Refining a minibinder against Heyndrickxia shikimate kinase

The target, shikimate kinase from Heyndrickxia, has the sequence: MNKRIYLTGFMGAGKTTVGHALASLLGSAATDLDRWIEDEEGMPPAAIFAVKGEAYFRRKETEMLKRAASLAGVIMTGGGIVMREENACLLKRDGVTVFLDCDPEILVSRIQNDPSRPVATGRTKEEIIALYKKRRPFYLSCADLVIDTTGKSVAEIVAEISGRIKTEAFGYTGACKDGGANVDK

The starting design, a three-helix minibinder of 68 residues, has the sequence: MSKEEREYREWLVKELIKYMYEKGKDSEYISPEKYKKIKKWEKYLLKNLDNDEIFKNVERFLRFLVEL

Structure prediction before any mutation:
């Protein structure tokens, strides 16, 4: 099975950790799209954003997502990738897209307690929740699988993803099976 | 540029570099190559404190912390 699996989700959802663990379980490659952008640009993503701006970064994100069509394994995506319509189309058309959904209160706690979050962020809980609420419909619309990560360990999350993907890959109905693995959420 | 504005932008650089460092670690360690790149960007930003477009982008990034 040589499938391409995209992980999507908001900041604090654990995309990188879950992505590496899932790739390890599946014996596949793990590709972090932001790292790939960094390698191609010779610049860390924060520097790209600072020096060249958000619009430039989002164009590179789309470019790299298009190139990801030639990859197999697990691809971890940035939290904002679903917001551009072209990216959403690519995610829906190609591979299996897994949204790592989480209780927004837990996401807020992770974001506000992250040592990489400088004082300048000054973001209120309400602002973080508002951003999540804005993005969540886009994550849902792009997703083939929605995994509620709330209260689950990395191992539990990875096992759930793996099990649902294997169930679809073992479709005993063949071309006739059309259920069970794709949920609308 | 006023002394206060310069000090504010220097503080923004420090915060951005801290973010880059924390995100650049693999587990608990950062490679020497990645560390060098981060220090290169620190030097660049400190040499460009009067570039309003850069610091508009830095403020936007740090305030929203858009996960890239």
């Amino acid at each position: 099975m040589n499938k391409r699996i995209y992980l999507t989700g908001f900041m604090g959802a654990g995309k990188t950790t879950v992505g590496h663990a899932l790739a390890s379980l599946l014996g596949s490659a793990a590709t972090d799209l932001d790292r790939w952008i960094e390698d191609e640009e010779g610049m860390p993503p924060a520097a790209i954003f600072a020096v060249k701006g958000e619009a430039y970064f989002r164009r590179k994100e789309t470019e790299m997502l298009k190139r990801a069509a030639s990859l197999a394994g697990v691809i971890m995506t940035g939290g904002g990738i679903v917001m551009r319509e072209e990216n959403a189309c690519l995610l829906k058309r190609d591979g299996v897209t897994v949204f790592l959904d989480c209780d927004p209160e837990i996401l807020v706690s992770r974001i506000q307690n992250d040592p990489s979050r400088p004082v300048a962020t000054g973001r209120t809980k309400e602002e973080i929740i508002a951003l999540y609420k804005k993005r969540r419909p886009f994550y849902l619309s792009c997703a083939d699988l929605v995994i509620d990560t709330t209260g689950k360990s990395v191992a539990e999350i990875v096992a759930e993803i793996s099990g649902r993907i294997k169930t679809e890959a073992f479709g005993y109905t063949g071309a006739c099976k059309d259920g069970g693995a794709n949920v609308d959420k | 540029m006023s002394k206060e504005e310069r000090e504010y932008r220097e503080w923004l650089v420090k915060e951005l570099i801290k973010y880059m460092y924390e995100k650049g670690k693999d587990s608990e360690y950062i490679s020497p190559e990645k560390y060098k790149k981060i220090k290169k960007w620190e030097k660049y930003l400190l040499k460009n404190l009067d570039n309003d477009e850069i610091f508009k982008n830095v403020e936007r990034f740090l305030r929203f912390l858009v996960e890239l």

The site includes a largely nonpolar stretch of the target from M43 to V51, a loop from S116 to R123, and a loop around M11, with charged side chains nearby. All three binder helices touch the nonpolar stretch, helices 1 and 3 also meet the S116 loop, and the binder's C-terminal tail reaches target M11. Every structure and outcome below is computed rather than measured. Each mutant is compared with the parent sequence, the best design up to that point.

The first mutant combines K18R, Y19W, Y44F and L68K, and it is far inferior by the score. In the parent sequence, binder Y19 lies against target A46 and S116, Y44 against target V51, and L68 against target P45, F49 and F57, while K18 is marginal. The mutant cannot be placed reliably on the target. A charged lysine would suit the nonpolar surroundings of L68 poorly, but any of the four changes may contribute.

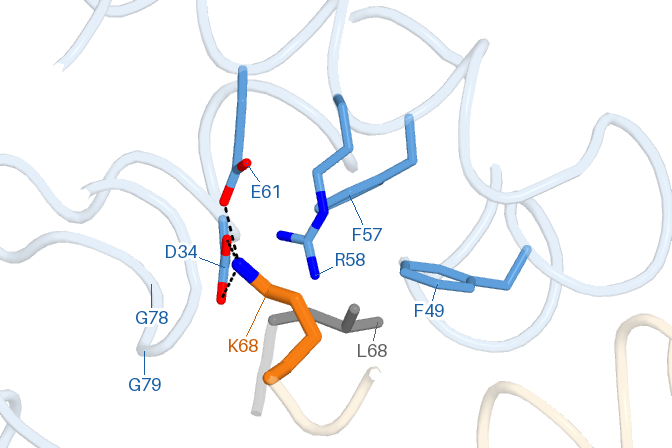
Binder L68K is shown with the old side chain in gray, the new one in orange, and target residues including F49, F57 and R58 in blue. In every panel, a dashed line is a polar contact in that particular model; the discussion ignores those that don't recur across predictions.

E67D alone is predicted to be harmless, though no improvement. The glutamate touches target M11 and hydrogen bonds to its backbone. The shorter aspartate gives up that bond, fits against target F10, M11 and G79, and forms a salt bridge with target R135. The gains and losses seem to cancel, and the change is not kept.

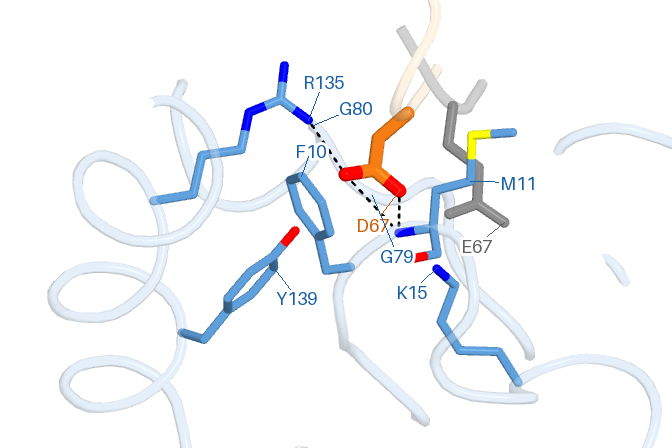
Binder E67D is shown with target F10, M11, G79 and R135.

The pair K23R and R63W is predicted to be harmful. Binder K23 only grazes the target, whereas R63 pairs with target E127 and makes a backbone hydrogen bond to target R123. Tryptophan would relieve the repulsion between the two arginines but cannot keep the salt bridge. That loss is only a possible cause, since the mutant has no dependable modelled complex.

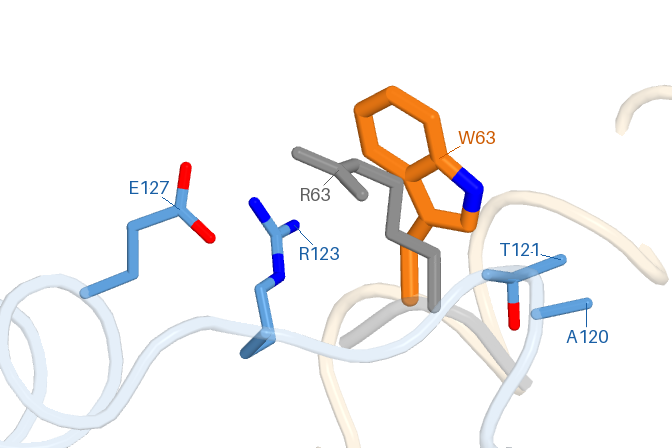
Binder R63W is shown with target T121, R123 and E127.

K37R, in helix 2, is superior by the score. The lysine has no consistent partner, but the arginine forms a salt bridge with target E38 and rests against target G42 and P44. Its longer reach and broad guanidinium group probably let it span a gap that lysine does not. Elsewhere, binder E15 gains a hydrogen bond to the backbone of target A120. K37R enters the parent sequence.

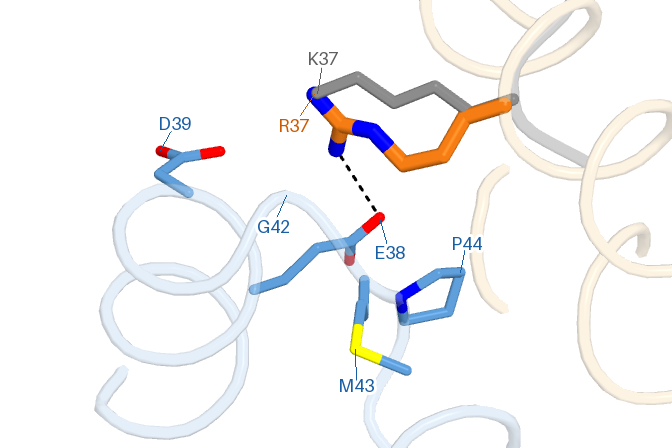
Binder K37R is shown with target E38, D39, G42 and P44.

Combining K43E with E67D gives a mutant that is inferior by the score. Binder position 43 has no lasting target contact before or after. In the current parent sequence E67 already pairs with target R135, so aspartate adds no salt bridge, and it sits near the like charge of target E54. That repulsion, or an indirect effect of reversing the charge at 43, may explain the result.

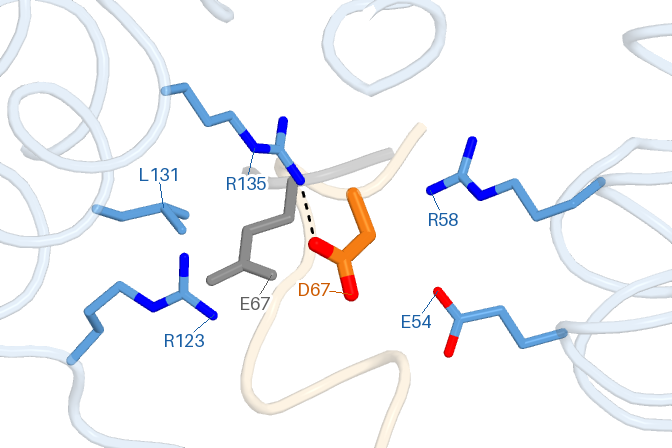
Binder E67D is shown with target E54, R58 and R135.

Y44D, in helix 2, is predicted to be very harmful. The tyrosine covers target V51, and with aspartate the binder finds no convincing placement. A short, charged side chain is a poor partner for valine, so lost nonpolar packing is a likely cause, although the ring may also support the binder's own fold.

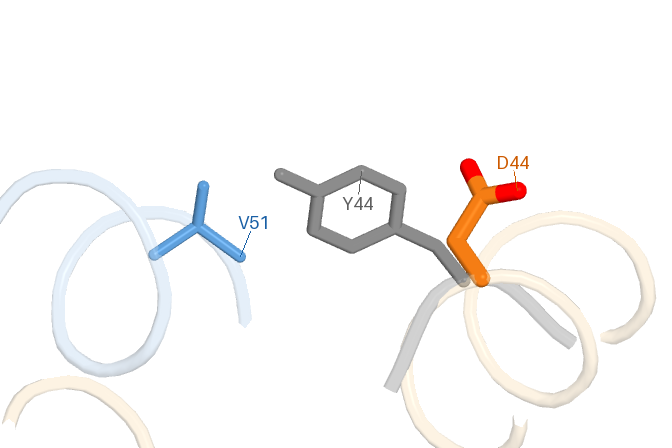
Binder Y44D is shown with target V51.

A mutant carrying L16T, Y19R, K34E and R60K is greatly inferior by the score. Binder L16 and Y19 both lie against target A46, while K34 and R60 form salt bridges with target E38 and E54, respectively. The changes make a nonpolar patch more polar and put an acid where a base faced target E38. Either could hurt, but no trustworthy complex emerges and the effects cannot be separated.

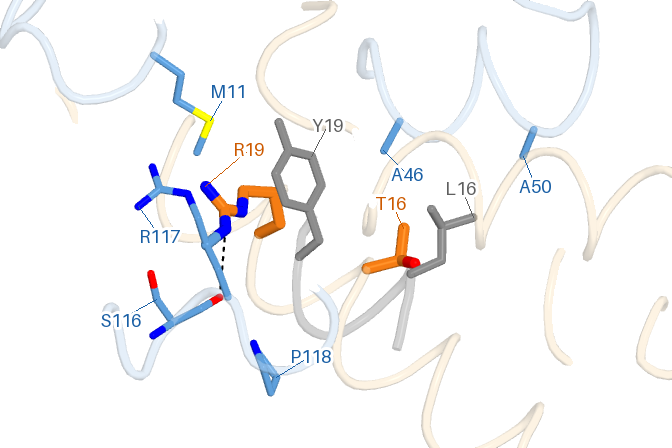
Binder Y19R and L16T are shown with target A46, A50, S116 and P118.

Together, L12V, W41A, F61V and L68N are about level with the parent sequence by the score. Binder L12 has little contact to lose, and V61 still meets target A46 and F49. Alanine at 41 gives up most of the packing on target M43, A47 and V51, and asparagine at 68 leaves target F49 and F57. Binder R37 gains some packing, but the contacts do not really explain why such losses are tolerated. The parent sequence stays.

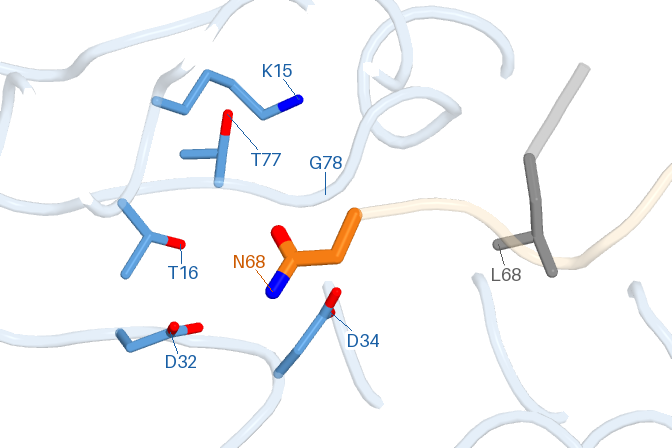
Binder L68N is shown near target K15, D34 and G78, with the old binder laid onto the new pose.

E22Q with V66M is predicted to be harmful. Glutamine adds a hydrogen bond to target S116, and methionine keeps the valine's contacts with target F10 and M11 while extending to target R123, I128 and L131. Binder Y19 loses its contact with target S116, but otherwise the contacts offer little explanation. A longer list of contacts does not guarantee a better prediction.

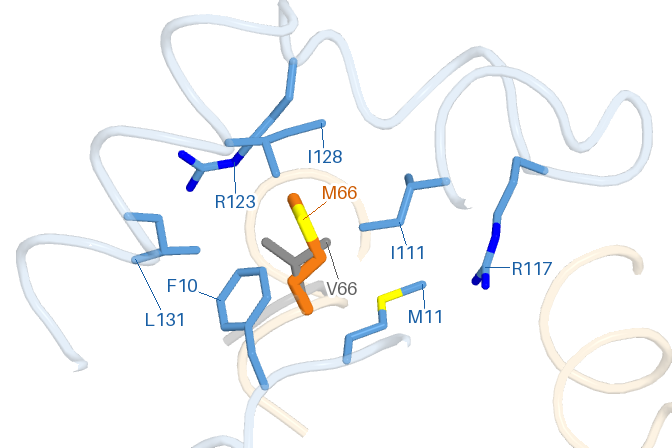
Binder V66M is shown with target F10, M11, R123, I128 and L131.

The helix 3 changes I54A and L62F are far inferior by the score. Binder I54 only brushes target A50, and L62 sits against target P118. The mutant's position on the target is uncertain. Alanine may weaken the binder's internal packing, or the rigid phenyl ring may fit badly where leucine sat.

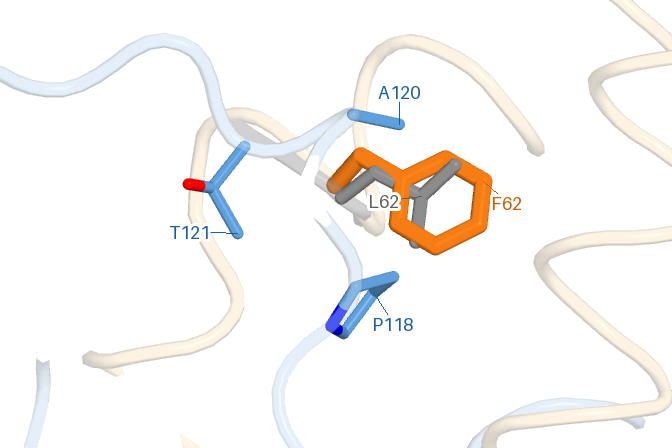
Binder L62F is shown with target P118, A120 and T121.

In helix 1, E15F is predicted to be strongly harmful. The glutamate lies along target P118, V119 and A120 and hydrogen bonds to the backbone of the last two. A carboxylate suits the exposed amide groups of a loop, whereas phenylalanine is bulkier and cannot make those bonds. This plausibly explains why the mutant yields no reliable complex.

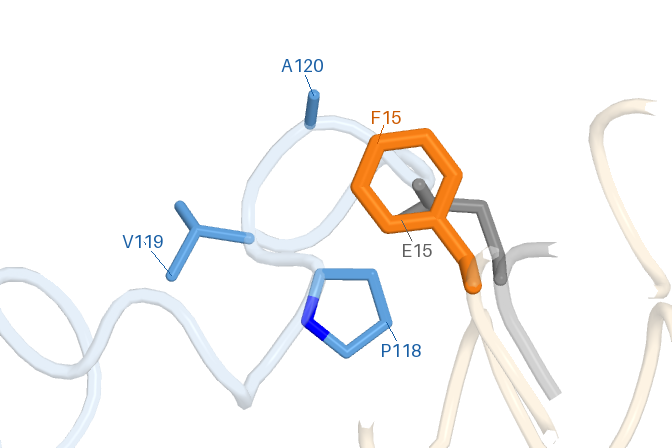
Binder E15F is shown with target P118, V119 and A120.

The single change W41M is inferior by the score. Methionine touches target M43, A47 and V51 just as tryptophan does, but other contacts shift: binder L16, R37 and V66 lose their packing on target A46, P44 and M11, respectively. Since alanine at 41 was tolerated among other changes, reduced size alone is an unconvincing reason, and the cause remains unclear.

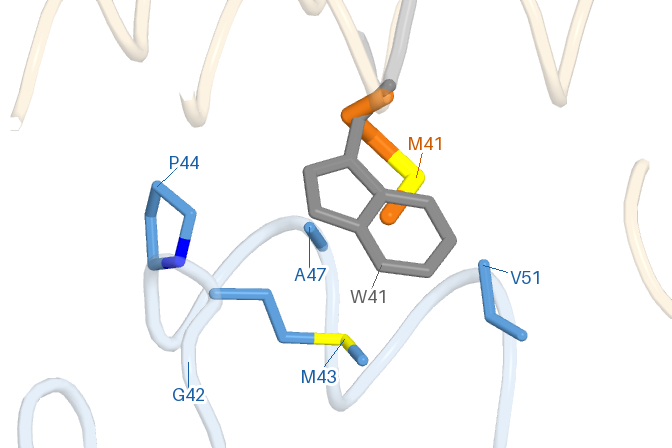
Binder W41M is shown with target M43, P44, A47 and V51.

The combination of E22Q, S27D, W41S and E67D is predicted to be helpful. Binder D67 keeps the salt bridge to target R135, packs against target M11 and G79, and hydrogen bonds to the M11 backbone. Binder Q22 shifts from target S116 to P115, D27 lightly touches target T16 and R35, and S41 surrenders most of the tryptophan's packing. Binder E15 loses its hydrogen bonds in this model. A better seated tail may outweigh the losses, but E67D was neutral alone in the starting design, and no single change can take the credit. All four are carried forward.

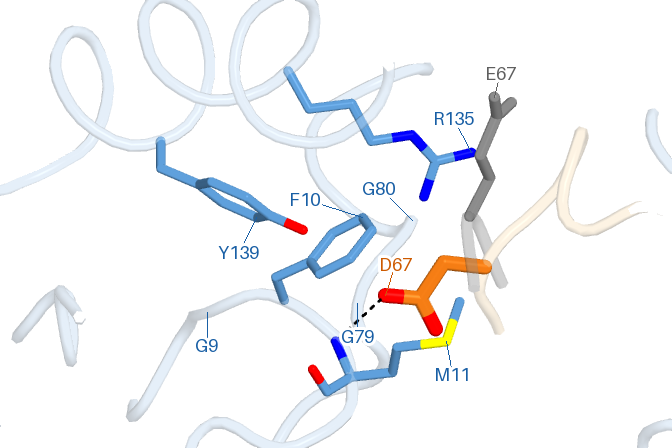
Binder E67D is shown with target F10, M11, G79, G80 and R135.

I54L with L62Y is predicted to be very harmful. Both original residues now make only glancing contacts, I54 with target A50 and V51 and L62 with target A120, yet the mutant has no well-defined placement. Lost contacts hardly explain this. As with I54A and L62F, an aromatic ring at 62 or altered packing around 54 may disturb helix 3.

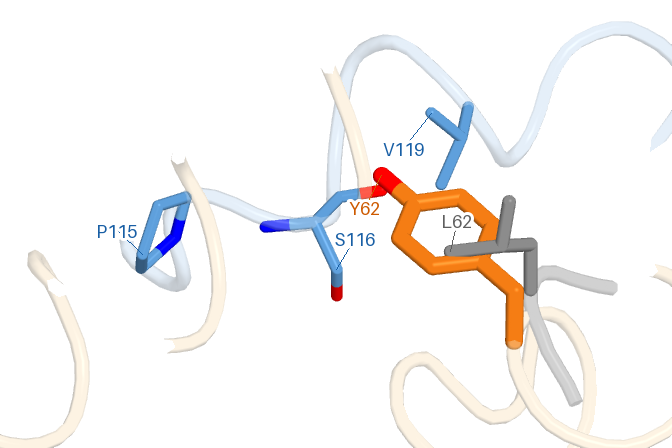
Binder L62Y is shown near target P115, S116 and V119, with the mutant laid onto the earlier design's pose.

The mutant with L16F, R63K, F64M and L68E is inferior by the score. Binder F16 gains packing on target A46 and A50, but K63 loses the backbone hydrogen bond to target R123, and M64 moves from that arginine to target F49. Glutamate at 68 pairs with target R135, abandoning the leucine's place against target P45, F49 and F57 and its backbone bonds to target G79 and G80. The new contacts may not repay the rearrangement of the binder's C-terminal end.

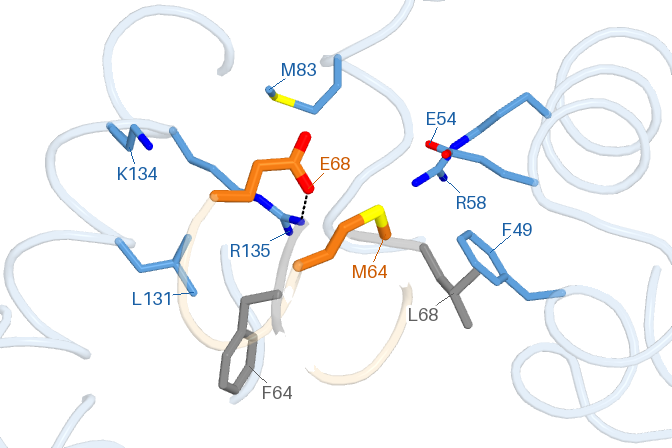
Binder L68E and F64M are shown near target F49, R58 and R135, with the old binder laid onto the new pose.

K34V together with V66M is superior by the score. Valine at 34 gives up a salt bridge with target E38, while methionine at 66 trades contact with target F49 for M11, R123 and I128, a surface that suits a long, flexible, nonpolar side chain. Binder Q22 and D27 gain hydrogen bonds to target S116 and T16, respectively, and binder Y29 settles against target R35. V66M also appeared in an inferior mutant, so the benefit may depend on K34V or on the changed background. Both changes join the parent sequence.

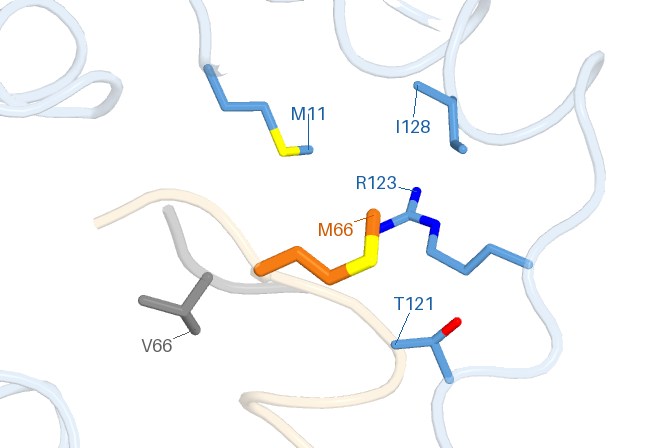
Binder V66M is shown near target M11, R123 and I128, with the old binder laid onto the new pose.

K25R, in helix 1, is predicted to be neutral. The lysine has no regular target partner, and the arginine only skims target S116. Some packing is gained elsewhere, while the hydrogen bonds of binder Q22 and D27 are lost. Unlike binder R37, this arginine finds no acidic partner, and it is not kept.

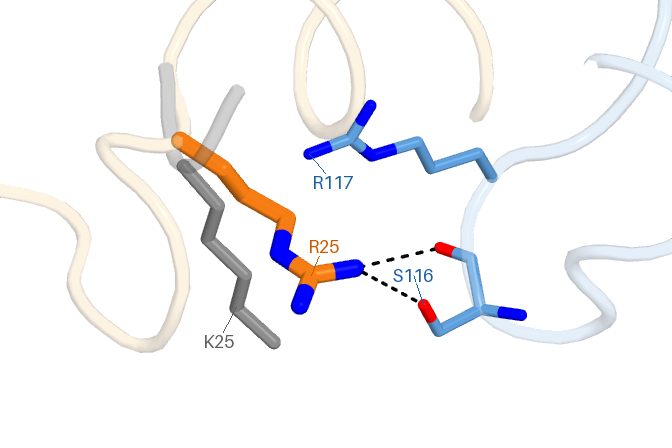
Binder K25R is shown with target S116 and R117.

The best design overall carries E22Q, S27D, K34V, K37R, W41S, V66M and E67D. It is far superior to the starting design by the score, and its interface is predicted with confidence.

Its sequence is: MSKEEREYREWLVKELIKYMYQKGKDDEYISPEVYKRIKKSEKYLLKNLDNDEIFKNVERFLRFLMDL

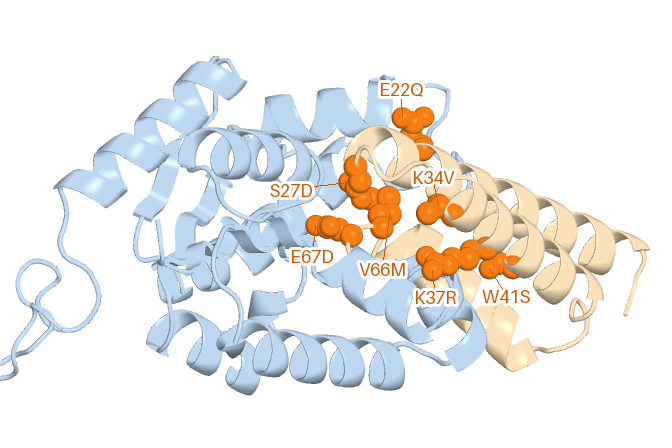
The final complex is shown with the target in pale blue, the binder in pale orange, and the side chains that differ from the start as orange spheres.

Against this target, the predictions favor a nonpolar center surrounded by well-matched polar groups. In the center, binder Y19, M20, Y44, F61, L65 and L68 cover the target surface around A46, F49, V51 and F57. At the rim, arginine at binder position 37 reaches target E38 and D39, and it is the only improvement traced to a single change. Binder R60 pairs with target E54, D27 with target R35, and Q22 hydrogen bonds to target S116. Glutamate suits binder position 15, which again bonds to the backbone of target V119 and A120 in the final model. In the tail, the predictions favor methionine at 66 against target M11 and I128 and an acid at 67 beside target R135, although V66M and E67D accompany gains only in certain combinations.

The predictions argue against phenylalanine at binder position 15, aspartate at 44 and methionine at 41, even though small residues at 41 are tolerated in combination. With less certainty, because the changes came in groups, they also disfavor a charge at 68, replacement of Y19 or R63, and an aromatic residue at 62 together with a change at 54.